# Design review: an antibody Fv against a Leptolyngbya HTH protein

The target is the HTH cro/C1-type domain-containing protein from Leptolyngbya.

Target sequence: MKTSQEVAVKLTIEDIRYARHIDLAALTGFGASDFAAWTKSRGLSERSLNVLAEQLGMEKTDLLKGLELRRQDAALARKVQERIKQLIATEPEKAAS

Starting Fv, numbered sequentially along each chain: VH: QVQLQQSGADLVRPGASVKLSCTASGFTISNRILHWVKQRPEQGLEWIGRIFPSESYTKYAPKFQDKATLTADTSSNTAYLQLSSLTSEDTAVYYCGRFSTGPSWGQGTTLTVSS VL: DIVMTQSQKLMSTSVGDRVSITCKASQIVDEAVAWYQQKPGQSPKPLIYLASNRYTGVPDRFTGSGSGTDFTLTINNVQSDDLADYFCLQSYDSPATFGAGTKLELK

Predicted complex (target, then binder):
Amino acid sequence: MKTSQEVAVKLTIEDIRYARHIDLAALTGFGASDFAAWTKSRGLSERSLNVLAEQLGMEKTDLLKGLELRRQDAALARKVQERIKQLIATEPEKAAS
Amino acid sequence: QVQLQQSGADLVRPGASVKLSCTASGFTISNRILHWVKQRPEQGLEWIGRIFPSESYTKYAPKFQDKATLTADTSSNTAYLQLSSLTSEDTAVYYCGRFSTGPSWGQGTTLTVSS
Amino acid sequence: DIVMTQSQKLMSTSVGDRVSITCKASQIVDEAVAWYQQKPGQSPKPLIYLASNRYTGVPDRFTGSGSGTDFTLTINNVQSDDLADYFCLQSYDSPATFGAGTKLELK
Repeated sequence: MKTSQEVAVKLTIEDIRYARHIDLAALTGFGASDFAAWTKSRGLSERSLNVLAEQLGMEKTDLLKGLELRRQDAALARKVQERIKQLIATEPEKAAS
Repeated sequence: QVQLQQSGADLVRPGASVKLSCTASGFTISNRILHWVKQRPEQGLEWIGRIFPSESYTKYAPKFQDKATLTADTSSNTAYLQLSSLTSEDTAVYYCGRFSTGPSWGQGTTLTVSS
Repeated sequence: DIVMTQSQKLMSTSVGDRVSITCKASQIVDEAVAWYQQKPGQSPKPLIYLASNRYTGVPDRFTGSGSGTDFTLTINNVQSDDLADYFCLQSYDSPATFGAGTKLELK
């Protein structure tokens, strides 16, 4: 079960929440686009979830929690971006009646 | 110390199949992605595919989808590349490797396909 | 497939020189580029990951740079031990793809 020769990969919920997917790809040997797709989807296959959890040294529930927080952060960022774009597009003269 | 030891050079006839091996020491392959790469002098390096052994989770480059099969035996800590319907185009050096944390390439296996 | 182009196949240099080897991706790959060194009869040796990070044990005269599509491996103060083939690898999208390589040789 235990090997003494290699440092074990073990990530936390916060690591999953904030890491760049290219860094996670470099850590695991997957492609960056693999992680981009996996971090956006709530419908990860059971096999993909098992692979990720094992690769990252995490319980599946913790991995899912990190991914959920990551998706929530991305959704909030997108909502803020869209709101600011709308404000930029609204000219002061259009608001005057 | 992380090492990948590959099987020795092989000479085979066209139409046959061959199974190349890659045995790890210093780590357990079951929870690591292993990659396979083909190298020819004039065509360079080509990625064949990858395997995550504990889940038999594989992905192949499209050009190798019908040529290569990746498997692993975690009890012997060994990954395998099987090549089918061999032709002269399959003559190459084949590498297995870890590309990520603690990258390591095997020494390569020379496969010669000749009448 | 993402094509990685190393426009120079052969570069002649002298010990002590500075050499820059380039690699261009056919589409944006962010920083997901690695560099490898290969000497005749040997397997590739990793040098750089994520465009600019040296692996442990790689001399600091090897410097990687670039992001997006244009990448450079710079070797400062070339040593005779640095005479080899150098190639880039993108791991952004499947299939992973390699540059054709640049051979560095002594003038």

All structures and outcomes here are computed rather than measured, and may not reflect real binding.

## Step 1: CDR-L3

Light-chain Tyr92 to His changes a residue that rests on target Ala32 and hydrogen-bonds through its backbone to target Ala32 and Ser33. In a word, the predicted effect is neutral, so the starting design remains the incumbent. Histidine keeps these contacts, probably because they depend mostly on the backbone.

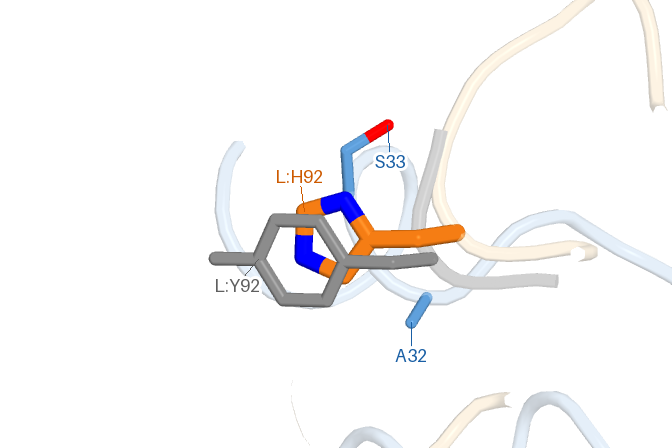
Light-chain Tyr92 to His, with the old side chain gray, the new one orange and target Ala32 and Ser33 blue. Here and below, any dashes link polar atoms that lie close in one sampled model; the text follows the consensus of the predictions, so the two can differ.

## Step 2: CDR-H1

Heavy-chain Ile33 to Val shortens a side chain touching target Gly29, Phe30 and Gln55. The mutation is predicted to benefit binding and is carried forward. Valine gives up only target Gln55, while heavy-chain Phe52 gains target Phe30. The smaller residue may let its neighbours settle around that ring.

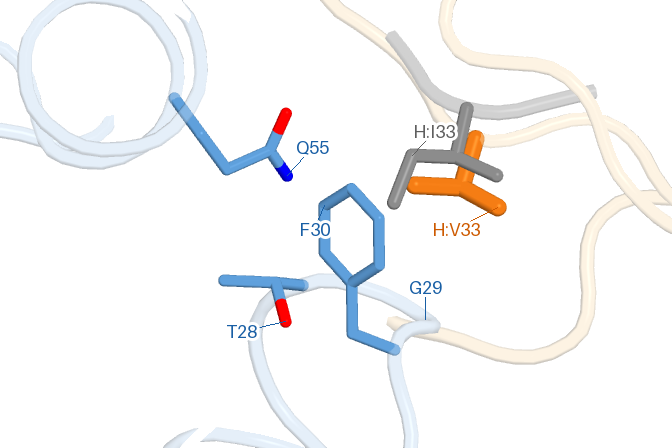
Heavy-chain Ile33 to Val beside target Gly29, Phe30 and Gln55.

## Step 3: CDR-H2, H3 and L3

Heavy-chain Tyr57 to Leu and Gly102 to Ile accompany light-chain Ala96 to Phe. Only the tyrosine has steady contacts beforehand, with target Phe30, Trp38, Arg47 and Val51. Predicted binding improves, and all three are kept.

The leucine merely grazes those residues, but the isoleucine reaches target Glu6 and the phenylalanine covers target Gly31. Filling empty space may explain the gain, though no single mutation can be credited.

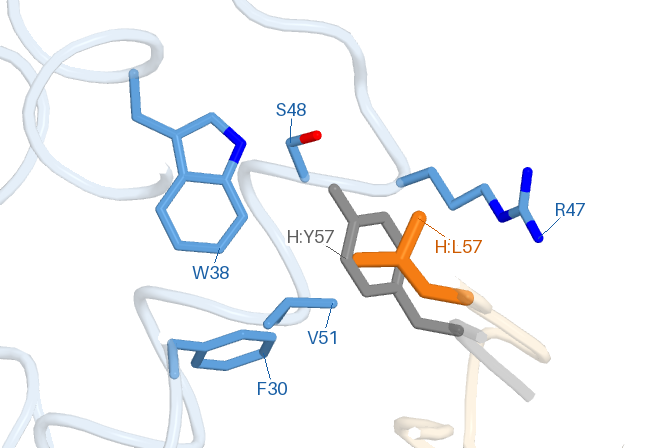
Heavy-chain Tyr57 to Leu among target Phe30, Trp38, Arg47 and Val51.

## Step 4: CDR-L2

Light-chain Leu50 to Ile reshapes a side chain lying against target Ile22 and Ala26. With it installed, the binder is expected to be equivalent, and the incumbent stays. Isoleucine loses target Ile22, perhaps offset by new heavy-chain contacts with target Phe30 and Gln55.

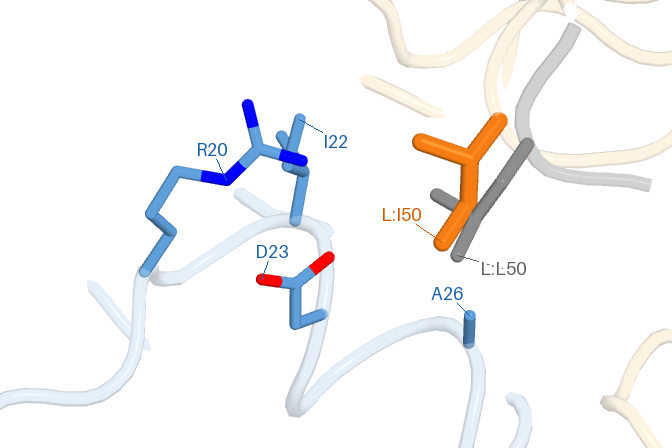
Light-chain Leu50 to Ile near target Ile22 and Ala26.

## Step 5: CDR-H2 and H3

The heavy-chain mutations are Glu55 to Ile, Leu57 to Gln and Phe99 to Tyr. The glutamate hydrogen-bonds to target Arg47 and Asn50 and touches Val51; the others make glancing contacts. The variant shows greatly reduced predicted binding and is dropped.

Isoleucine retains only packing against target Arg47, and the other replacements remain loosely engaged. Lost hydrogen bonds and a polar group beside target Phe30 may both contribute.

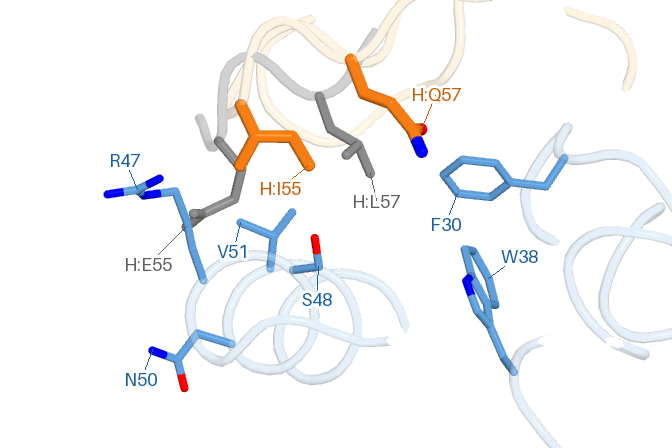
Heavy-chain Glu55 to Ile and Leu57 to Gln near target Phe30, Arg47, Asn50 and Val51.

## Step 6: CDR-H1, H2 and L2

Heavy-chain Phe27 to Met and Glu55 to Pro join light-chain Leu50 to Lys. The old residues respectively skim target Glu6, bond to target Arg47 and Asn50, and cover target Ile22 and Ala26. In short, the prediction is far worse, and none is kept.

Methionine meets target Glu6, but proline loses both hydrogen bonds. Lysine trades nonpolar packing for a salt bridge to target Asp23, possibly undermined by repulsion from target Arg20.

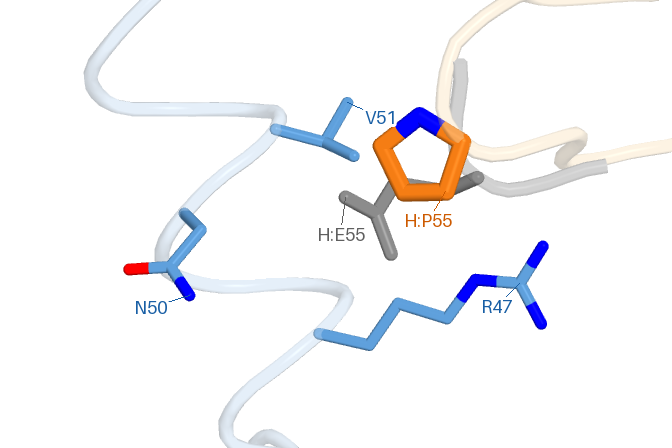
Heavy-chain Glu55 to Pro beside target Arg47, Asn50 and Val51.

## Step 7: CDR-H2

Heavy-chain Glu55 to Gln neutralizes the residue facing target Arg47, Asn50 and Val51. Relative to the incumbent, this is predicted to help binding, and it is adopted. Glutamine exchanges a hydrogen bond to target Asn50 for one to target Glu54. An amide can donate to that carboxylate, which glutamate would likely repel.

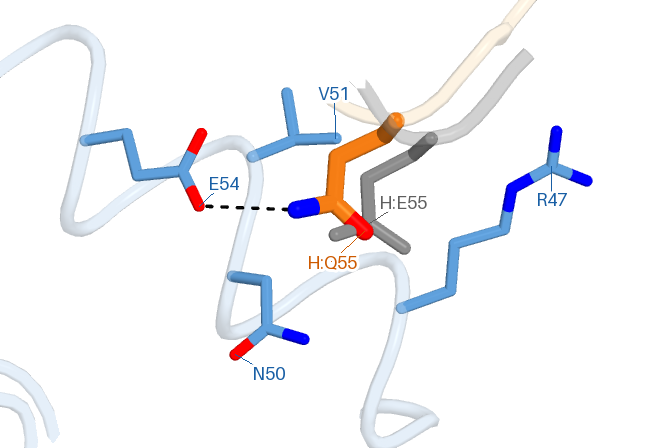
Heavy-chain Glu55 to Gln beside target Asn50 and Glu54.

## Step 8: CDR-H1 and L3

Heavy-chain Val33 to Ile, over target Gly29 and Phe30, comes with light-chain Tyr92 to Ser and Asp93 to Tyr, at target Ala32 and Ser33. Modelled binding suffers badly, so the incumbent stands.

Serine lets go of target Ala32, the aspartate's hydrogen bond to target Ser33 disappears, and heavy-chain Phe52 and Leu57 leave target Phe30. Loosening at either patch could be responsible.

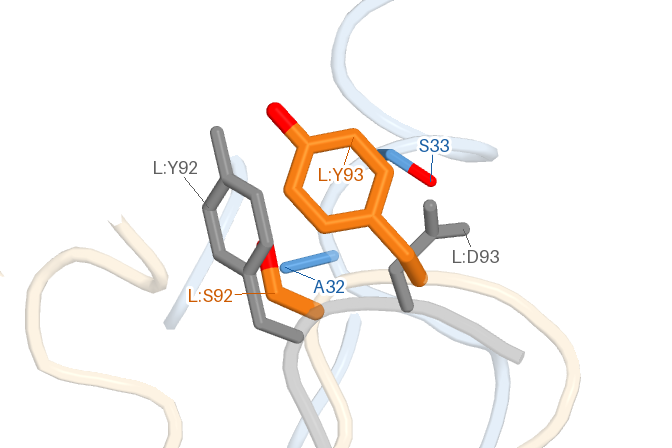
Light-chain Tyr92 to Ser and Asp93 to Tyr at target Ala32 and Ser33.

## Step 9: CDR-H3

Heavy-chain Ser100 to His enlarges a residue nestled against target Thr28. The resulting binder is expected to be much inferior and is set aside. Histidine adds a hydrogen bond to the target Leu27 backbone, but bonds elsewhere to target Glu6 and Glu54 vanish. Accommodating the ring may shift the Fv.

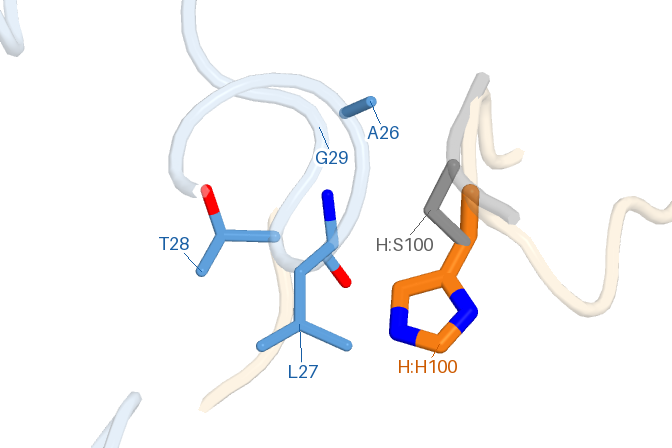
Heavy-chain Ser100 to His beside target Leu27 and Thr28.

## Step 10: CDR-H2 and H3

This step combines heavy-chain Gln55 to Glu, Leu57 to Asp and Thr101 to Asn, whose target partners include Glu54, Phe30 and Ala26 respectively. The variant shows reduced predicted binding and is not retained.

The glutamate disengages, the aspartate hydrogen-bonds to target Ser45 and Ser48, and the asparagine touches target Leu27. Two added negative charges plausibly displace CDR-H2 from its partly nonpolar, partly acidic site.

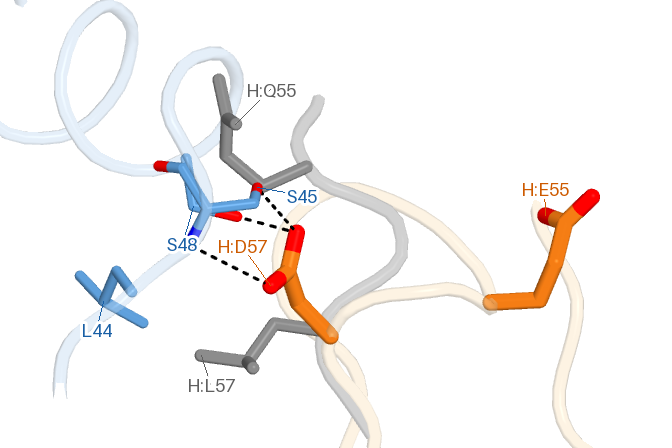
Heavy-chain Gln55 to Glu and Leu57 to Asp near target Ser45 and Ser48, with the old binder overlaid on the new pose.

## Step 11: CDR-H2

Heavy-chain Leu57 to Ile moves the branch point of a side chain touching target Phe30 and Arg47. In a word, the prediction is worse, so leucine stays. Isoleucine misses target Phe30, and heavy-chain Lys59 loses its salt bridge to target Asp34. Shape appears to matter alongside hydrophobicity.

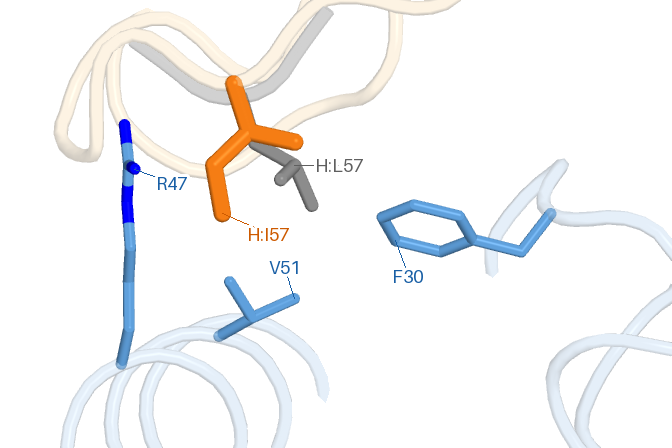
Heavy-chain Leu57 to Ile beside target Phe30 and Arg47.

## Step 12: CDR-H2

Heavy-chain Leu57 to Gln makes the same neighbour of target Phe30 and Arg47 polar. It is predicted to be strongly detrimental and is rejected. Glutamine touches target Val51 instead, again suggesting that nonpolar contact with target Phe30 is valuable.

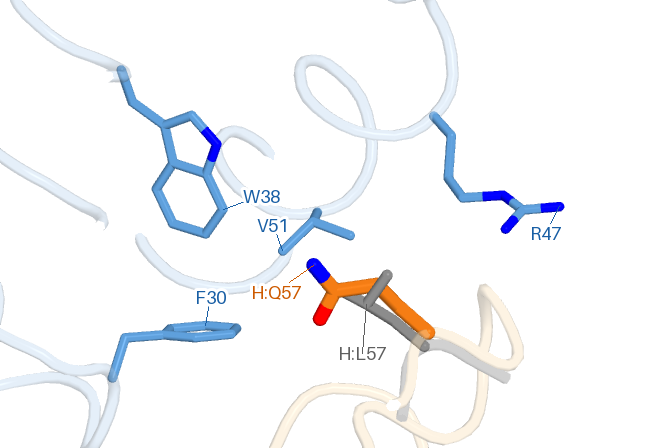
Heavy-chain Leu57 to Gln near target Phe30, Arg47 and Val51.

## Step 13: CDR-L1

Light-chain Asp30 to Glu lengthens a residue that brushes target Ile22. Computed binding is essentially unaffected, and aspartate remains. Glutamate hydrogen-bonds to target His21, perhaps gaining too little to outweigh its extra flexibility.

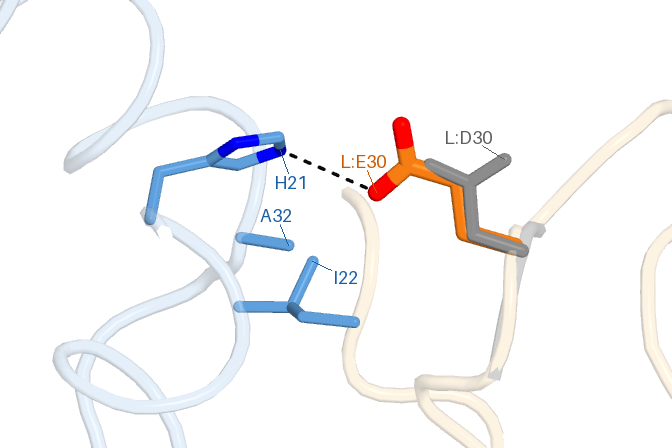
Light-chain Asp30 to Glu near target His21 and Ile22.

## Step 14: CDR-H2

Heavy-chain Gln55 to His replaces the residue engaging target Arg47, Asn50, Val51 and Glu54. With histidine installed, the binder is expected to be far inferior, so glutamine stays. All those contacts persist, although heavy-chain Asn31 loses its bond to target Glu54 and heavy-chain Ser100 leaves target Thr28. The contacts do not readily explain so large a drop.

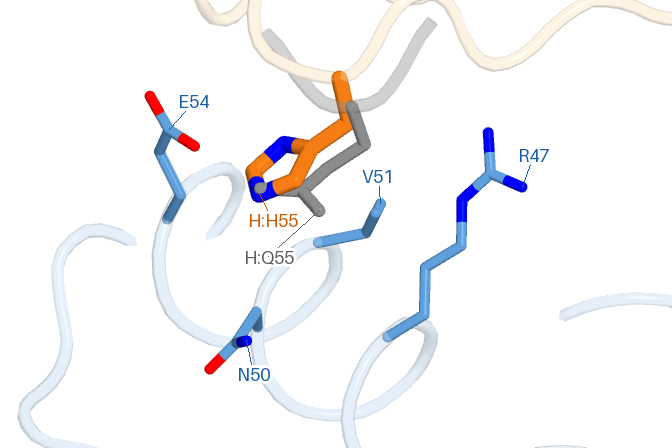
Heavy-chain Gln55 to His beside target Arg47, Asn50, Val51 and Glu54.

## Step 15: CDR-H1 and H3

Heavy-chain Phe27 to Leu and Ile102 to Met alter two neighbours of target Glu6, while heavy-chain Ser100 to Thr alters one of target Thr28. The variant shows sharply reduced predicted binding and is discarded.

Leucine holds its contact, methionine finds no steady partner, and threonine shifts to target Leu27. A poorer CDR-H3 fit is one possible cause.

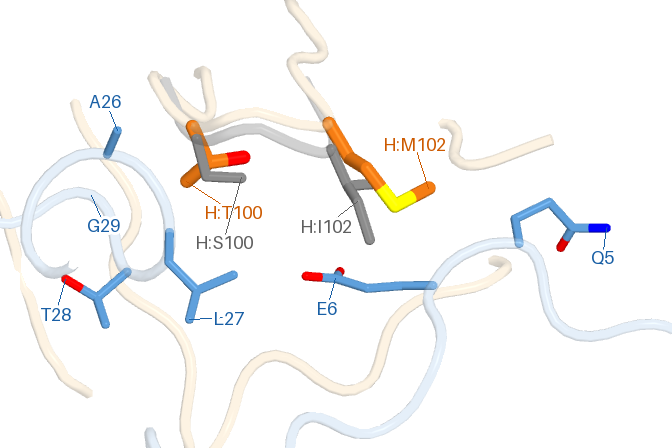
Heavy-chain Ser100 to Thr and Ile102 to Met near target Glu6, Leu27 and Thr28.

## Step 16: CDR-H1, H2 and L3

Heavy-chain Asn31 to Arg and Phe52 to Ser accompany light-chain Phe96 to Tyr. The old residues respectively touch target Glu54; Phe30, Val51 and Gln55; and Gly31. The predicted verdict is worse, leaving the incumbent in place.

Tyrosine adds hydrogen bonds to target Gly31 and Asp34, but arginine loses one to target Glu54 and serine keeps only target Val51. The new bonds may not repay the lost aromatic packing.

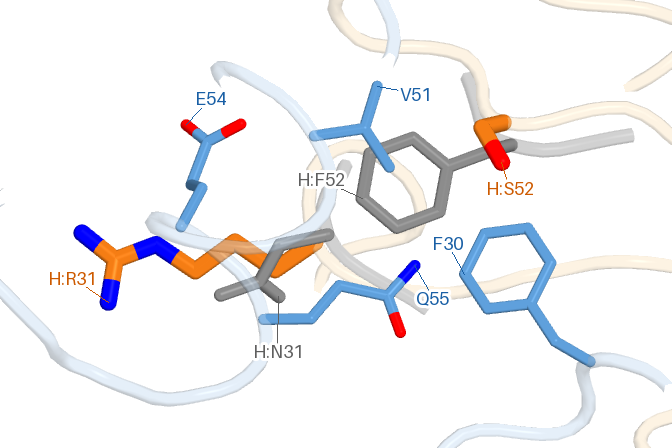
Heavy-chain Phe52 to Ser and Asn31 to Arg near target Phe30, Val51 and Glu54.

## Step 17: CDR-H1, H2 and H3

The heavy-chain mutations are Val33 to Phe, Gln55 to Met and Arg98 to Phe. Valine covers target Gly29 and Phe30, glutamine bonds to target Glu54, and arginine pairs with target Glu6. The set is predicted to be highly detrimental and is dropped.

The first two replacements add packing, but the glutamine's side-chain hydrogen bond and the arginine's salt bridge disappear. Nonpolar groups probably serve these target carboxylates poorly.

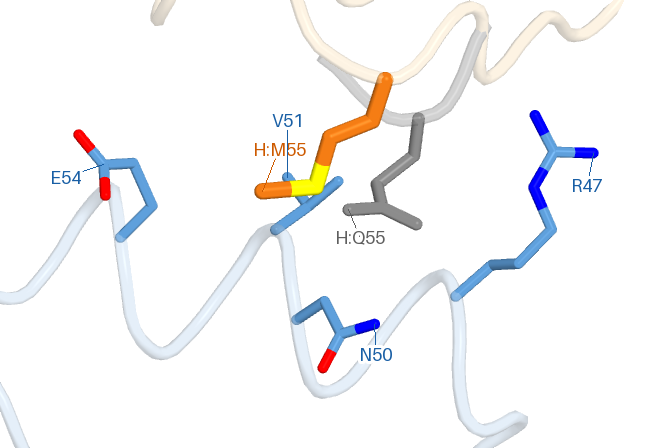
Heavy-chain Gln55 to Met beside target Asn50, Val51 and Glu54.

## Step 18: CDR-H3 and L3

Heavy-chain Ser100 to Asn and Thr101 to Asn join light-chain Pro95 to Thr. Serine touches target Thr28, threonine bonds through its backbone to target Ala26, and proline has no steady contact. Predicted binding improves, and all three are adopted.

The asparagines rest on target Thr28 and Leu27, while the new threonine stays clear. Heavy-chain Val2 and Ile102 engage target Ser4, but the bond to target Ala26 and the heavy-chain Lys59 salt bridge are lost. These mixed changes leave the cause unresolved.

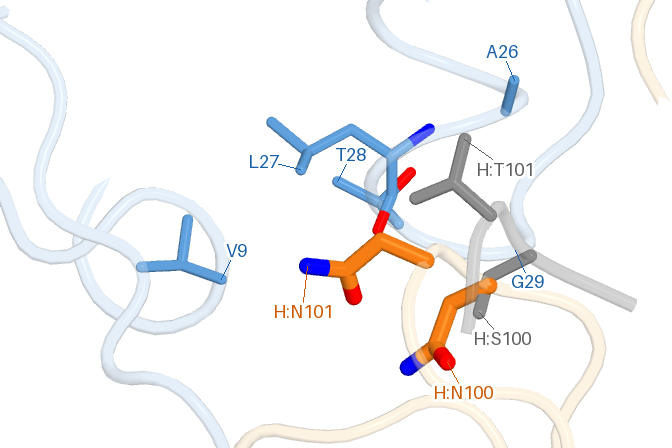
Heavy-chain Ser100 to Asn and Thr101 to Asn near target Ala26, Leu27 and Thr28.

## The final design

Step 18 gives the best design, predicted to bind far better than the start, with a confidently modelled interface. It carries heavy-chain Val33, Gln55, Leu57, Asn100, Asn101 and Ile102, plus light-chain Thr95 and Phe96.

Final sequence: VH: QVQLQQSGADLVRPGASVKLSCTASGFTISNRVLHWVKQRPEQGLEWIGRIFPSQSLTKYAPKFQDKATLTADTSSNTAYLQLSSLTSEDTAVYYCGRFNNIPSWGQGTTLTVSS VL: DIVMTQSQKLMSTSVGDRVSITCKASQIVDEAVAWYQQKPGQSPKPLIYLASNRYTGVPDRFTGSGSGTDFTLTINNVQSDDLADYFCLQSYDSTFTFGAGTKLELK

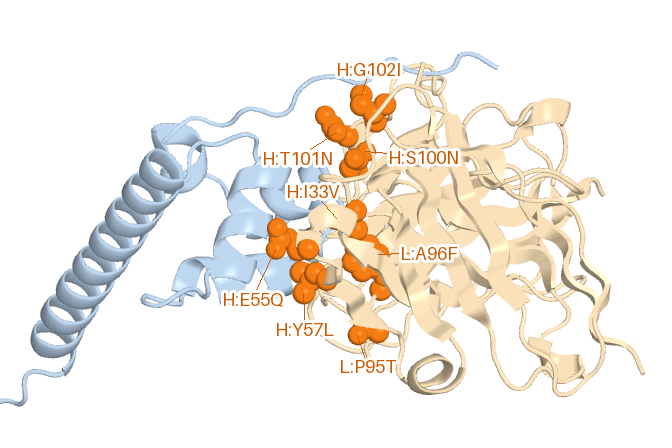
The final complex, with the target pale blue, the binder pale orange and mutated side chains as orange spheres.

## What this target wants

The predictions favor well-fitted nonpolar side chains around target Gly29, Phe30 and Gly31: heavy-chain Val33, Phe52 and Leu57, and light-chain Phe96. Single mutations support the valine and leucine; the phenylalanines are tested only in combinations.

Polar partners surround this core. Target Glu54 favors a neutral amide at heavy-chain position 55. Salt bridges join heavy-chain Arg32 and Arg98 to target Glu6, heavy-chain Arg50 to target Asp34, and light-chain Glu31 to target Arg20. The CDR-L3 backbone holds target Ala32 and Ser33, and compact polar CDR-H3 residues suit target Leu27 and Thr28.

The predictions disfavor histidine at heavy-chain positions 55 and 100, glutamate at 55, and glutamine or isoleucine at 57. They also caution against giving up established packing for an extra hydrogen bond or salt bridge.